The binder, a nanobody, covers a surface of an ABM domain-containing protein from Methanomicrobiales that runs from a helical stretch, across a loop and onto a strand. Structures and outcomes alike are computed: every effect on binding is a prediction from a modelled interface, and none is measured.

Target: MPGIPDTPPRTRSPWPGRCSLEILVMPTIAPLAHIVTLTIRVRPAFIDRMRVIAHELLVSSRKEDGCIIYLTAESTETGGLFLITSVWRDQQAYETHRYSPYVRAFESQIAPEVLHGAASSKTWRNLG

Starting nanobody: EVQLVESGGGLVQAGGSLRLSCVASGINISDNLIAWYRQPPGNERDWVATILDDNTKYADSVKGRFTVSRDNAKNTLYLQMNSLEPEDTATYYCWDFYNNIWGQGTLVTVSS

Predicted complex (target, then binder):
């Protein structure tokens, strides 16, 4: 299991892409890691479609070199509420992701479907 | 600091036109998704229009009457509203998706 600052040898990842199980060793994520959460509530009629495009977004995002963690989740309590949690090597890696064509395509699909503007993006300091 | 400031609202007769502006600071509108929303009196905010890159989208209730555009040199988003109806009476907001920033809004009143 990888650790930080003394990272053990890299283990083979069972996940495709660069977002890998290197974090199976419960380790410190790098000090410059850029941590982002995005919550989005969509119209009820869009929920099934959101599940599909959130998965597509996850698959594409995990292929990016700078992606450490990418998770998508749906609330068990509030219908249509989705959470995207991601961890990037640094802020520049996140900005490369944010401005990519496939993320812009995601944004274009979602904007009209966000229920009453209920979306929030937050960044977080890595505390280890 | 990211700020969005809407202007151009006012009182207009049904069938009339208005052009709203949303001036952005702290971000570059050409790189960000910024949307128009409106809140009719006593109601929730509803989506009106979005522009991202070359892609524009409109709510069914405003298609053919409203046009969103931008002037990158002025860092300004516009909403051209034609053939206004009393149902278009609302406070109009621009919204930056990524920063979750709303403007203060501009009131449009359409009288019959």
């Amino acid at each position: 299991m990888p650790g930080i600052p003394d990272t053990p040898p890299r283990t083979r990842s069972p996940w495709p892409g660069r977002c890998s199980l290197e974090i199976l060793v419960m380790p410190t994520i790098a000090p410059l890691a850029h941590i982002v959460t995005l919550t989005i509530r969509v119209r009820p009629a869009f929920i099934d479609r959101m599940r599909v495009i959130a998965h597509e977004l996850l698959v594409s995002s995990r292929k990016e070199d700078g992606c450490i963690i990418y998770l998508t989740a749906e609330s068990t309590e509030t219908g249509g509420l989705f959470l995207i949690t991601s961890v990037w090597r640094d802020q520049q890696a996140y900005e490369t992701h944010r401005y990519s064509p496939y993320v812009r395509a995601f944004e274009s699909q979602i904007a009209p479907e966000v229920l009453h503007g209920a979306a929030s993006s937050k960044t977080w300091r890595n505390l280890g | 600091e990211v700020q969005l400031v809407e202007s151009g609202g006012g009182l207009v007769q049904a069938g009339g036109s208005l052009r709203l502006s949303c001036v952005a600071s702290g971000i570059n509108i050409s790189d960000n998704l910024i949307a128009w929303y409106r809140q009719p009196p006593g109601n929730e905010r509803d989506w009106v229009a979005t522009i991202l890159d070359d892609n524009t989208k409109y709510a069914d209730s405003v298609k053919g009457r409203f046009t969103v555009s931008r002037d990158n040199a002025k860092n300004t988003l516009y909403l051209q509203m034609n053939s206004l109806e009393p149902e278009d009476t609302a406070t109009y907001y621009c919204w930056d998706f990524y920063n979750n920033i709303w403007g203060q809004g501009t009131l449009v009143t359409v009288s019959s």

Numbering is sequential along each chain rather than by an antibody scheme. Each variant is built on and compared with the incumbent, the best design so far.

## Variant 1: position 32

If glutamate goes in place of Asn32 in CDR1, the incumbent is predicted to remain the better binder. Asn32 hydrogen-bonds to target Arg98. An acid could pair with that arginine, but the variant has no reliable docked position, so the loss goes unexplained.

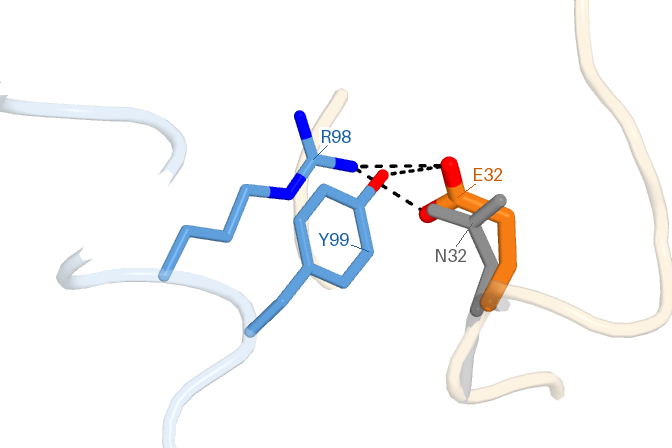
Glutamate in place of Asn32 near target Arg98 and Tyr99, with the old side chain gray, the new one orange and target residues blue. These views use one predicted model apiece and draw its polar contacts as dashes; the text goes by what most predictions agree on, which may be fewer bonds.

## Variant 2: positions 30 and 53

Were the binder to take on prolines in place of Ser30 and Asp53, the expected result would be a large loss of binding. Ser30 only grazes target Arg104, while Asp53 in CDR2 forms a salt bridge with it. The new complex is uncertain; removing the charge or stiffening either loop could be responsible.

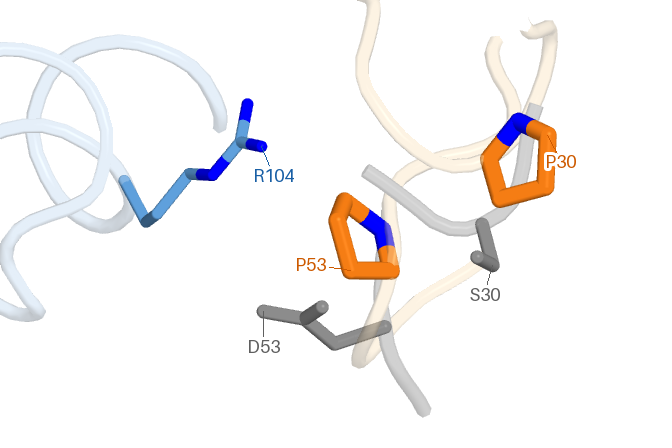
Prolines in place of Ser30 and Asp53, with target Arg104.

## Variant 3: positions 33 and 98

With tryptophan in place of Leu33 and threonine in place of Tyr98, predicted binding deteriorates sharply. Leu33 in CDR1 rests on target Glu107 and Ala111. Tyr98 in CDR3 lies against target Arg98 and hydrogen-bonds to Glu107, a reach that threonine probably lacks. No dependable arrangement emerges to separate the two edits.

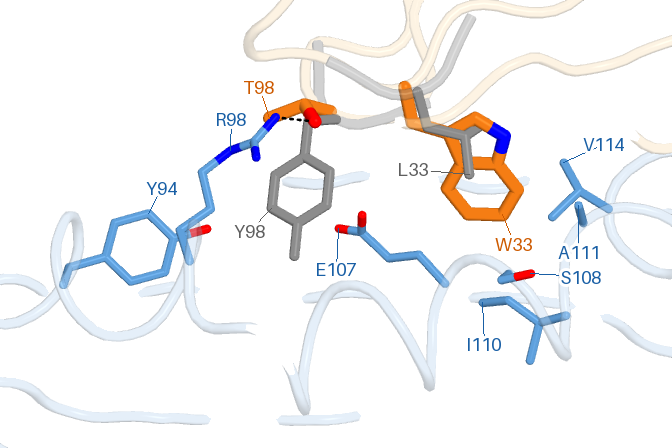
Tryptophan in place of Leu33 and threonine in place of Tyr98, near target Arg98, Glu107 and Ala111.

## Variant 4: positions 33 and 98

Given isoleucine in place of Leu33 and phenylalanine in place of Tyr98, modelled binding drops steeply, and the binder's placement becomes unclear. Phenylalanine keeps the ring but lacks the hydroxyl for bonding to target Glu107, while isoleucine branches closer to the backbone than leucine. Either small difference may matter.

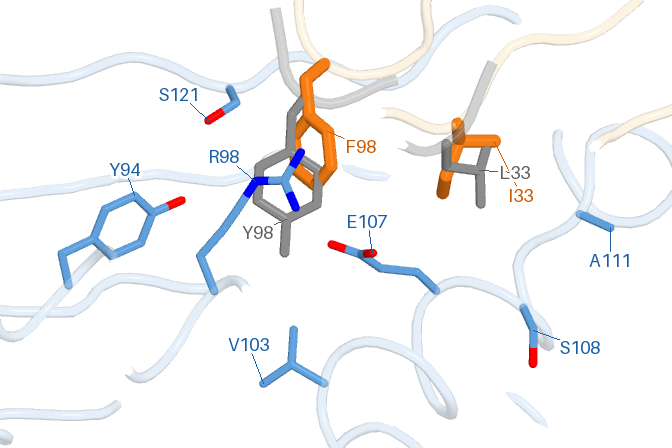
Isoleucine in place of Leu33 and phenylalanine in place of Tyr98, near target Arg98, Glu107 and Ala111.

## Variant 5: positions 52 and 100

The computed outcome of isoleucine in place of Leu52 and tyrosine in place of Asn100 is a large loss. Leu52 in CDR2 leans on target Arg104. Asn100 in CDR3 bonds to the backbone of target Ala119 and touches Ser120. Tyrosine may be too bulky beside this strand, though the model is too uncertain to blame either edit.

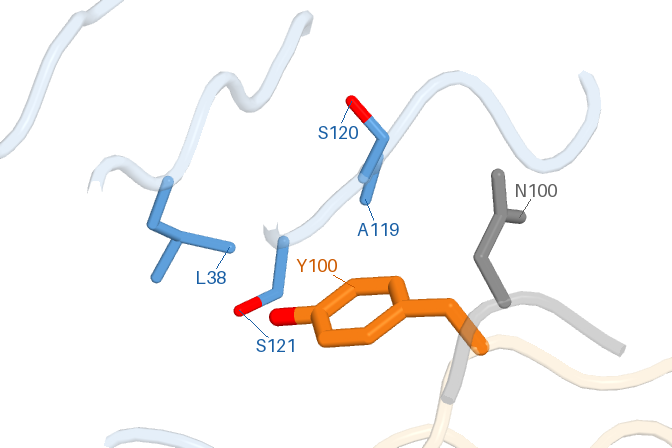
Tyrosine in place of Asn100, beside target Ala119, Ser120 and Ser121.

## Variant 6: position 32

With aspartate in place of Asn32, the incumbent is again expected to be the better binder. Aspartate retains the shape of the residue that bonds to target Arg98 and adds a complementary charge. Yet the variant finds no settled position, and the contacts offer no reason.

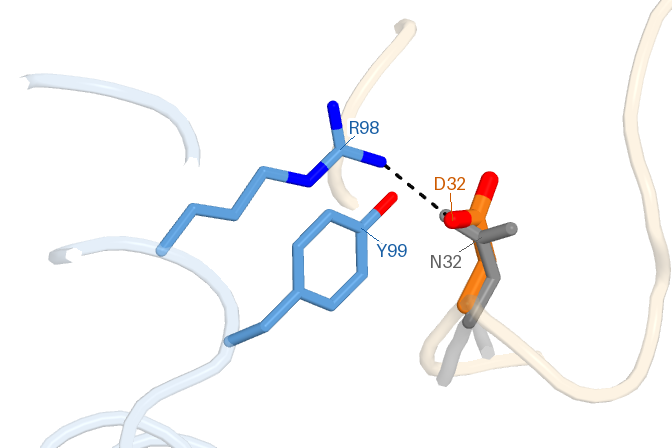
Aspartate in place of Asn32, near target Arg98 and Tyr99.

## Variant 7: positions 98 and 100

Leucine in place of Tyr98 and aspartate in place of Asn100 would bring a large predicted loss. The complex cannot be modelled reliably. Leucine cannot hydrogen-bond to target Glu107, and aspartate cannot donate a bond to the strand's backbone as asparagine can, so both are plausible causes.

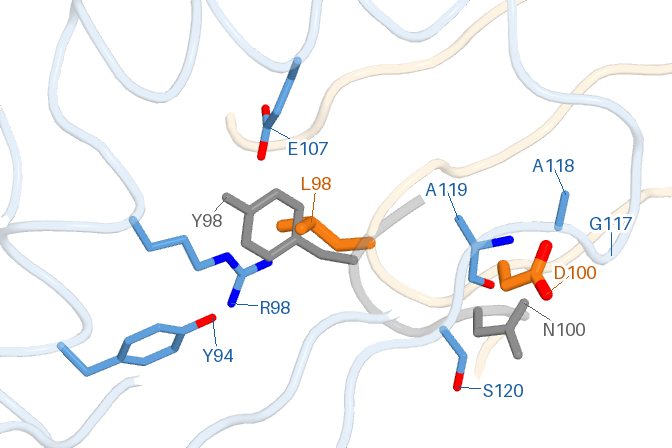
Leucine in place of Tyr98 and aspartate in place of Asn100, near target Arg98, Glu107, Ala119 and Ser120.

## Variant 8: position 33

For tryptophan in place of Leu33 alone, computed binding deteriorates greatly. Leucine's contacts with target Glu107 and Ala111 give way to an ill-defined complex. The larger ring may not fit among its present neighbours.

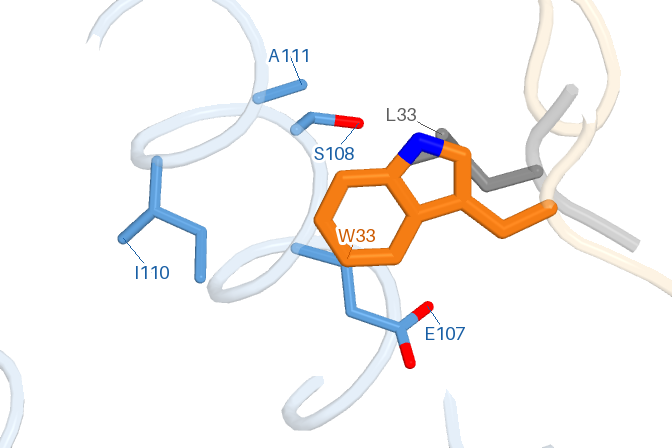
Tryptophan in place of Leu33, near target Glu107, Ile110 and Ala111.

## Variant 9: positions 33 and 52

Given tryptophan in place of Leu33 and isoleucine in place of Leu52, predicted binding rises greatly. Trp33 keeps target Glu107 and Ala111 and extends to the hydrophobic Ile110 and Val114. Ile52 holds target Arg104 and adds Glu107. Binder Phe97 gains target Ser120 and Ser121, while binder Lys57 loses one hydrogen bond to Ser108.

Tryptophan alone fares badly, so its success here depends on Ile52, which perhaps makes room for the ring. Isoleucine is never tried alone. Both edits carry forward into the new incumbent.

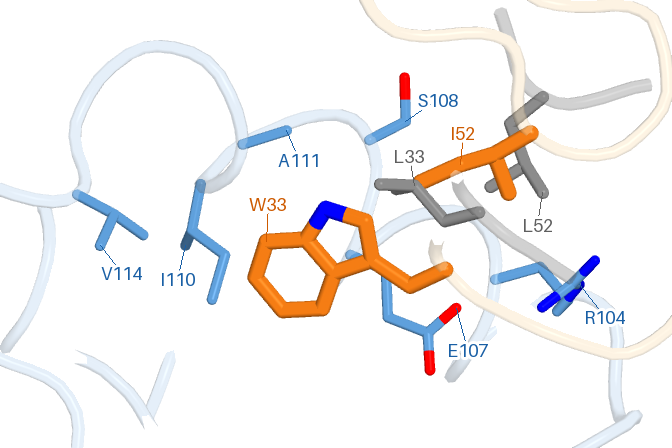
Tryptophan in place of Leu33 and isoleucine in place of Leu52, with target Arg104, Glu107, Ile110, Ala111 and Val114.

## Variant 10: positions 30 and 53

The modelled outcome of asparagine in place of Ser30 and tyrosine in place of Asp53 is a large loss. The incumbent's Ser30 bonds through its backbone to target Arg104, whereas Asn30 makes no lasting contact. Tyr53 still touches Arg104 but cannot form the salt bridge. Two polar links to one arginine disappear together, which probably explains the result.

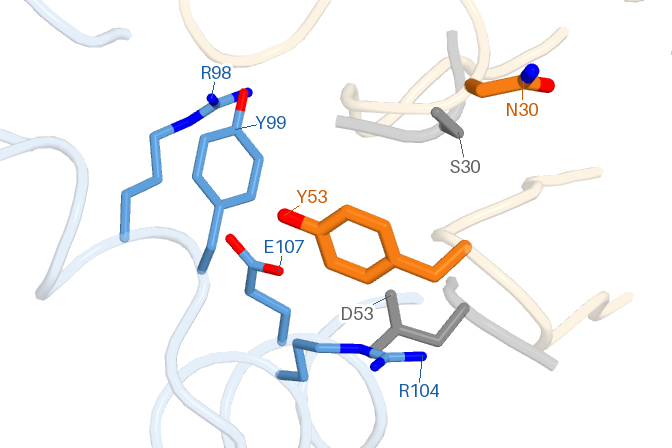
Asparagine in place of Ser30 and tyrosine in place of Asp53, near target Arg104 and Glu107.

## Variant 11: positions 31 and 57

If tryptophan goes in place of Asp31 and histidine in place of Lys57, the incumbent is predicted to bind far better. Trp31 in CDR1 stays on target Tyr99, but the backbone bond from this position moves from target Arg98 to Arg104. His57 in CDR2 bonds to target Ser108 yet loses lysine's contact with Pro112.

Elsewhere, binder Phe97 leaves target Ser120 and Ser121, and binder Tyr37 replaces Glu44 against target His116. The binder seems to shift, through either edit or both.

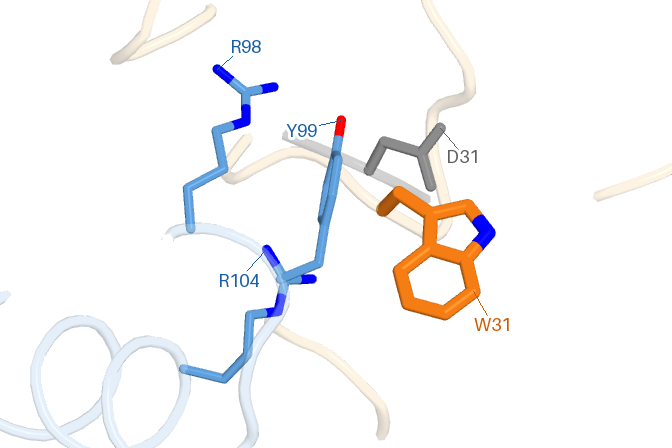
Tryptophan in place of Asp31, near target Arg98, Tyr99 and Arg104.

## Variant 12: positions 30 and 32

Were the binder to take on alanine in place of Ser30 and arginine in place of Asn32, the expected loss would be large. No trustworthy docking results. Alanine could in principle keep the backbone bond to target Arg104, while Arg32 puts a positive charge where asparagine bonds to target Arg98. Repulsion is a reasonable but unisolated explanation.

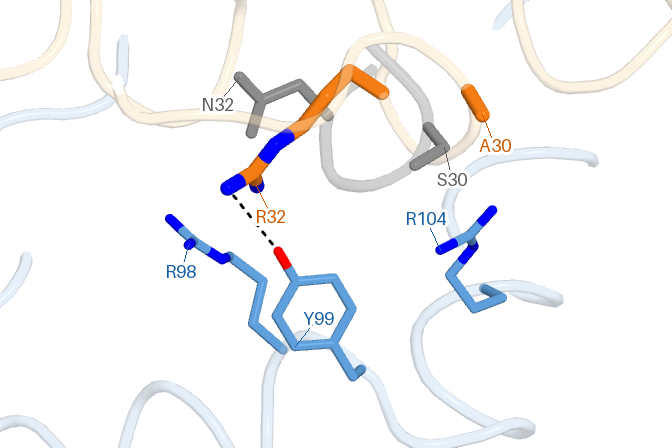
Alanine in place of Ser30 and arginine in place of Asn32, near target Arg98, Tyr99 and Arg104.

## Variant 13: position 30

With phenylalanine in place of Ser30, predicted binding persists about unchanged. The backbone bond to target Arg104 survives and the ring adds no contact, suggesting that this position works through its main chain. The incumbent keeps serine.

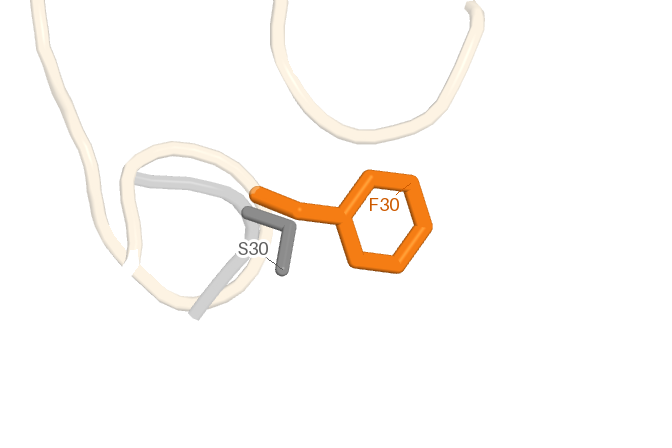
Phenylalanine in place of Ser30, with no target residue close enough to be drawn.

## Variant 14: positions 32 and 100

Given glutamate in place of Asn32 and serine in place of Asn100, modelled binding rises. Glu32 turns the hydrogen bond with target Arg98 into a salt bridge. Ser100, like the incumbent's asparagine, touches target Ser120 and bonds to the backbone of Ser121. Binder Asp31 gains a backbone bond to target Arg104, and binder Phe97 reaches target Ile40.

The salt bridge is an appealing explanation, but the same glutamate loses in variant 1. It may need Ser100, the Trp33 and Ile52 pair, or all three. Both edits carry forward.

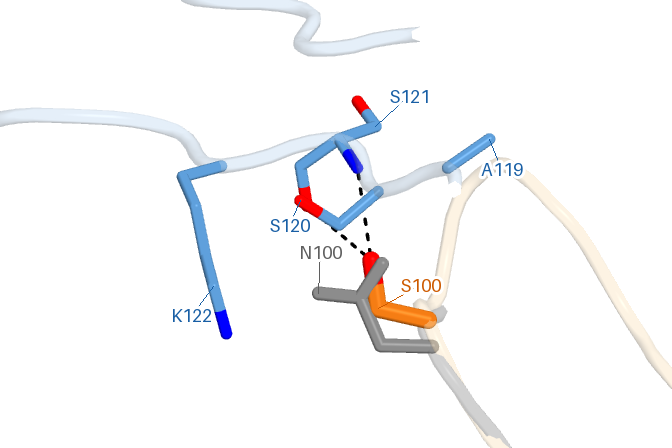
Serine in place of Asn100, beside target Ala119, Ser120 and Ser121.

## Variant 15: position 57

The computed outcome of tyrosine in place of Lys57 is a loss. Lysine bonds to the backbone of target Ser108 and lies along Ser108 and Pro112. Tyrosine keeps only the packing against Ser108, so a long, flexible donor appears to suit this spot better than a ring.

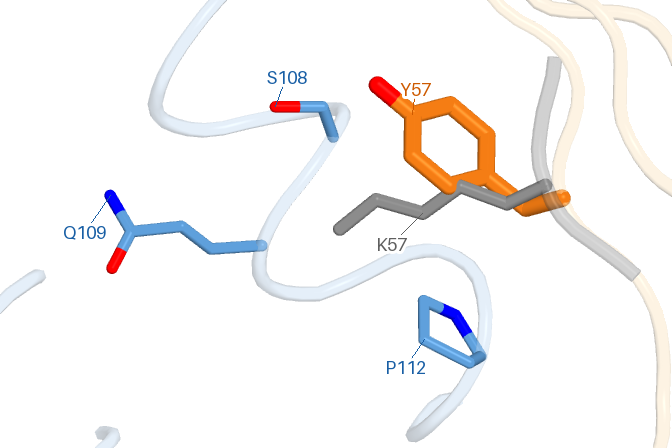
Tyrosine in place of Lys57, near target Ser108, Gln109 and Pro112.

## Variant 16: position 31

If arginine goes in place of Asp31, the incumbent is predicted to be outperformed. Arg31 keeps the contact with target Tyr99 and the backbone bond to Arg104, despite bringing a like charge near that arginine. Binder Glu32 gains a hydrogen bond to Tyr99, which may account for the improvement. The edit is kept.

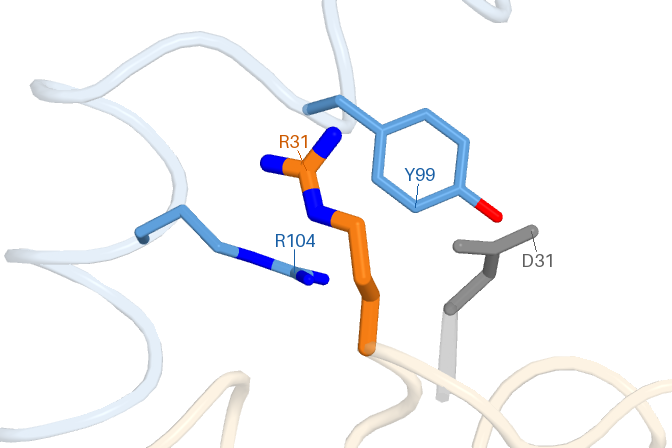
Arginine in place of Asp31, with target Tyr99 and Arg104.

## What the target wants

The best design overall carries Arg31, Glu32, Trp33, Ile52 and Ser100. It has a confidently modelled interface and is predicted to bind far better than the start.

Final nanobody: EVQLVESGGGLVQAGGSLRLSCVASGINISREWIAWYRQPPGNERDWVATIIDDNTKYADSVKGRFTVSRDNAKNTLYLQMNSLEPEDTATYYCWDFYNSIWGQGTLVTVSS

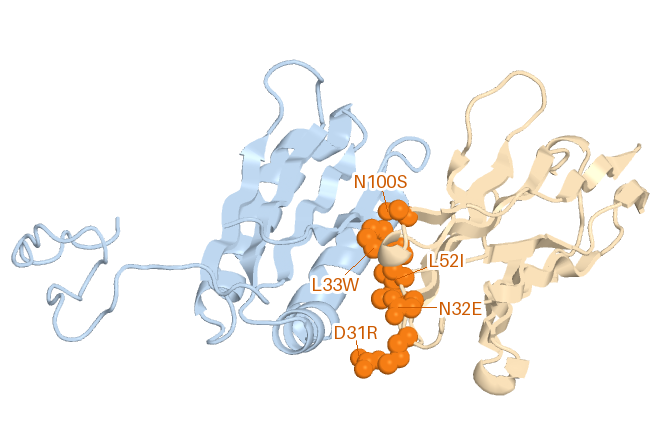
The final complex, target pale blue and binder pale orange, with side chains that differ from the start as orange spheres.

On the helical stretch, the predictions favor acids facing the target's arginines: binder Asp53 at Arg104 and, given the other retained edits, Glu32 at Arg98. They favor Trp33 over target Ile110, Ala111 and Val114 when accompanied by Ile52. Binder Tyr98 supplies a ring and a hydroxyl for target Arg98 and Glu107, Lys57 a flexible donor for Ser108, and Arg31 a long side chain against Tyr99.

On the target's strands, they favor a small polar residue at binder position 100, alongside the untested aromatics Trp95 and Phe97. Unedited framework residues cover the loop at target His116 and Gly117.

The predictions argue against rings at binder position 57, tryptophan at 33 with leucine at 52, and acids at 32 in the otherwise unchanged start. Replacing Asp53 or Tyr98, or placing arginine at 32, also looks risky, although these are tested only alongside other edits.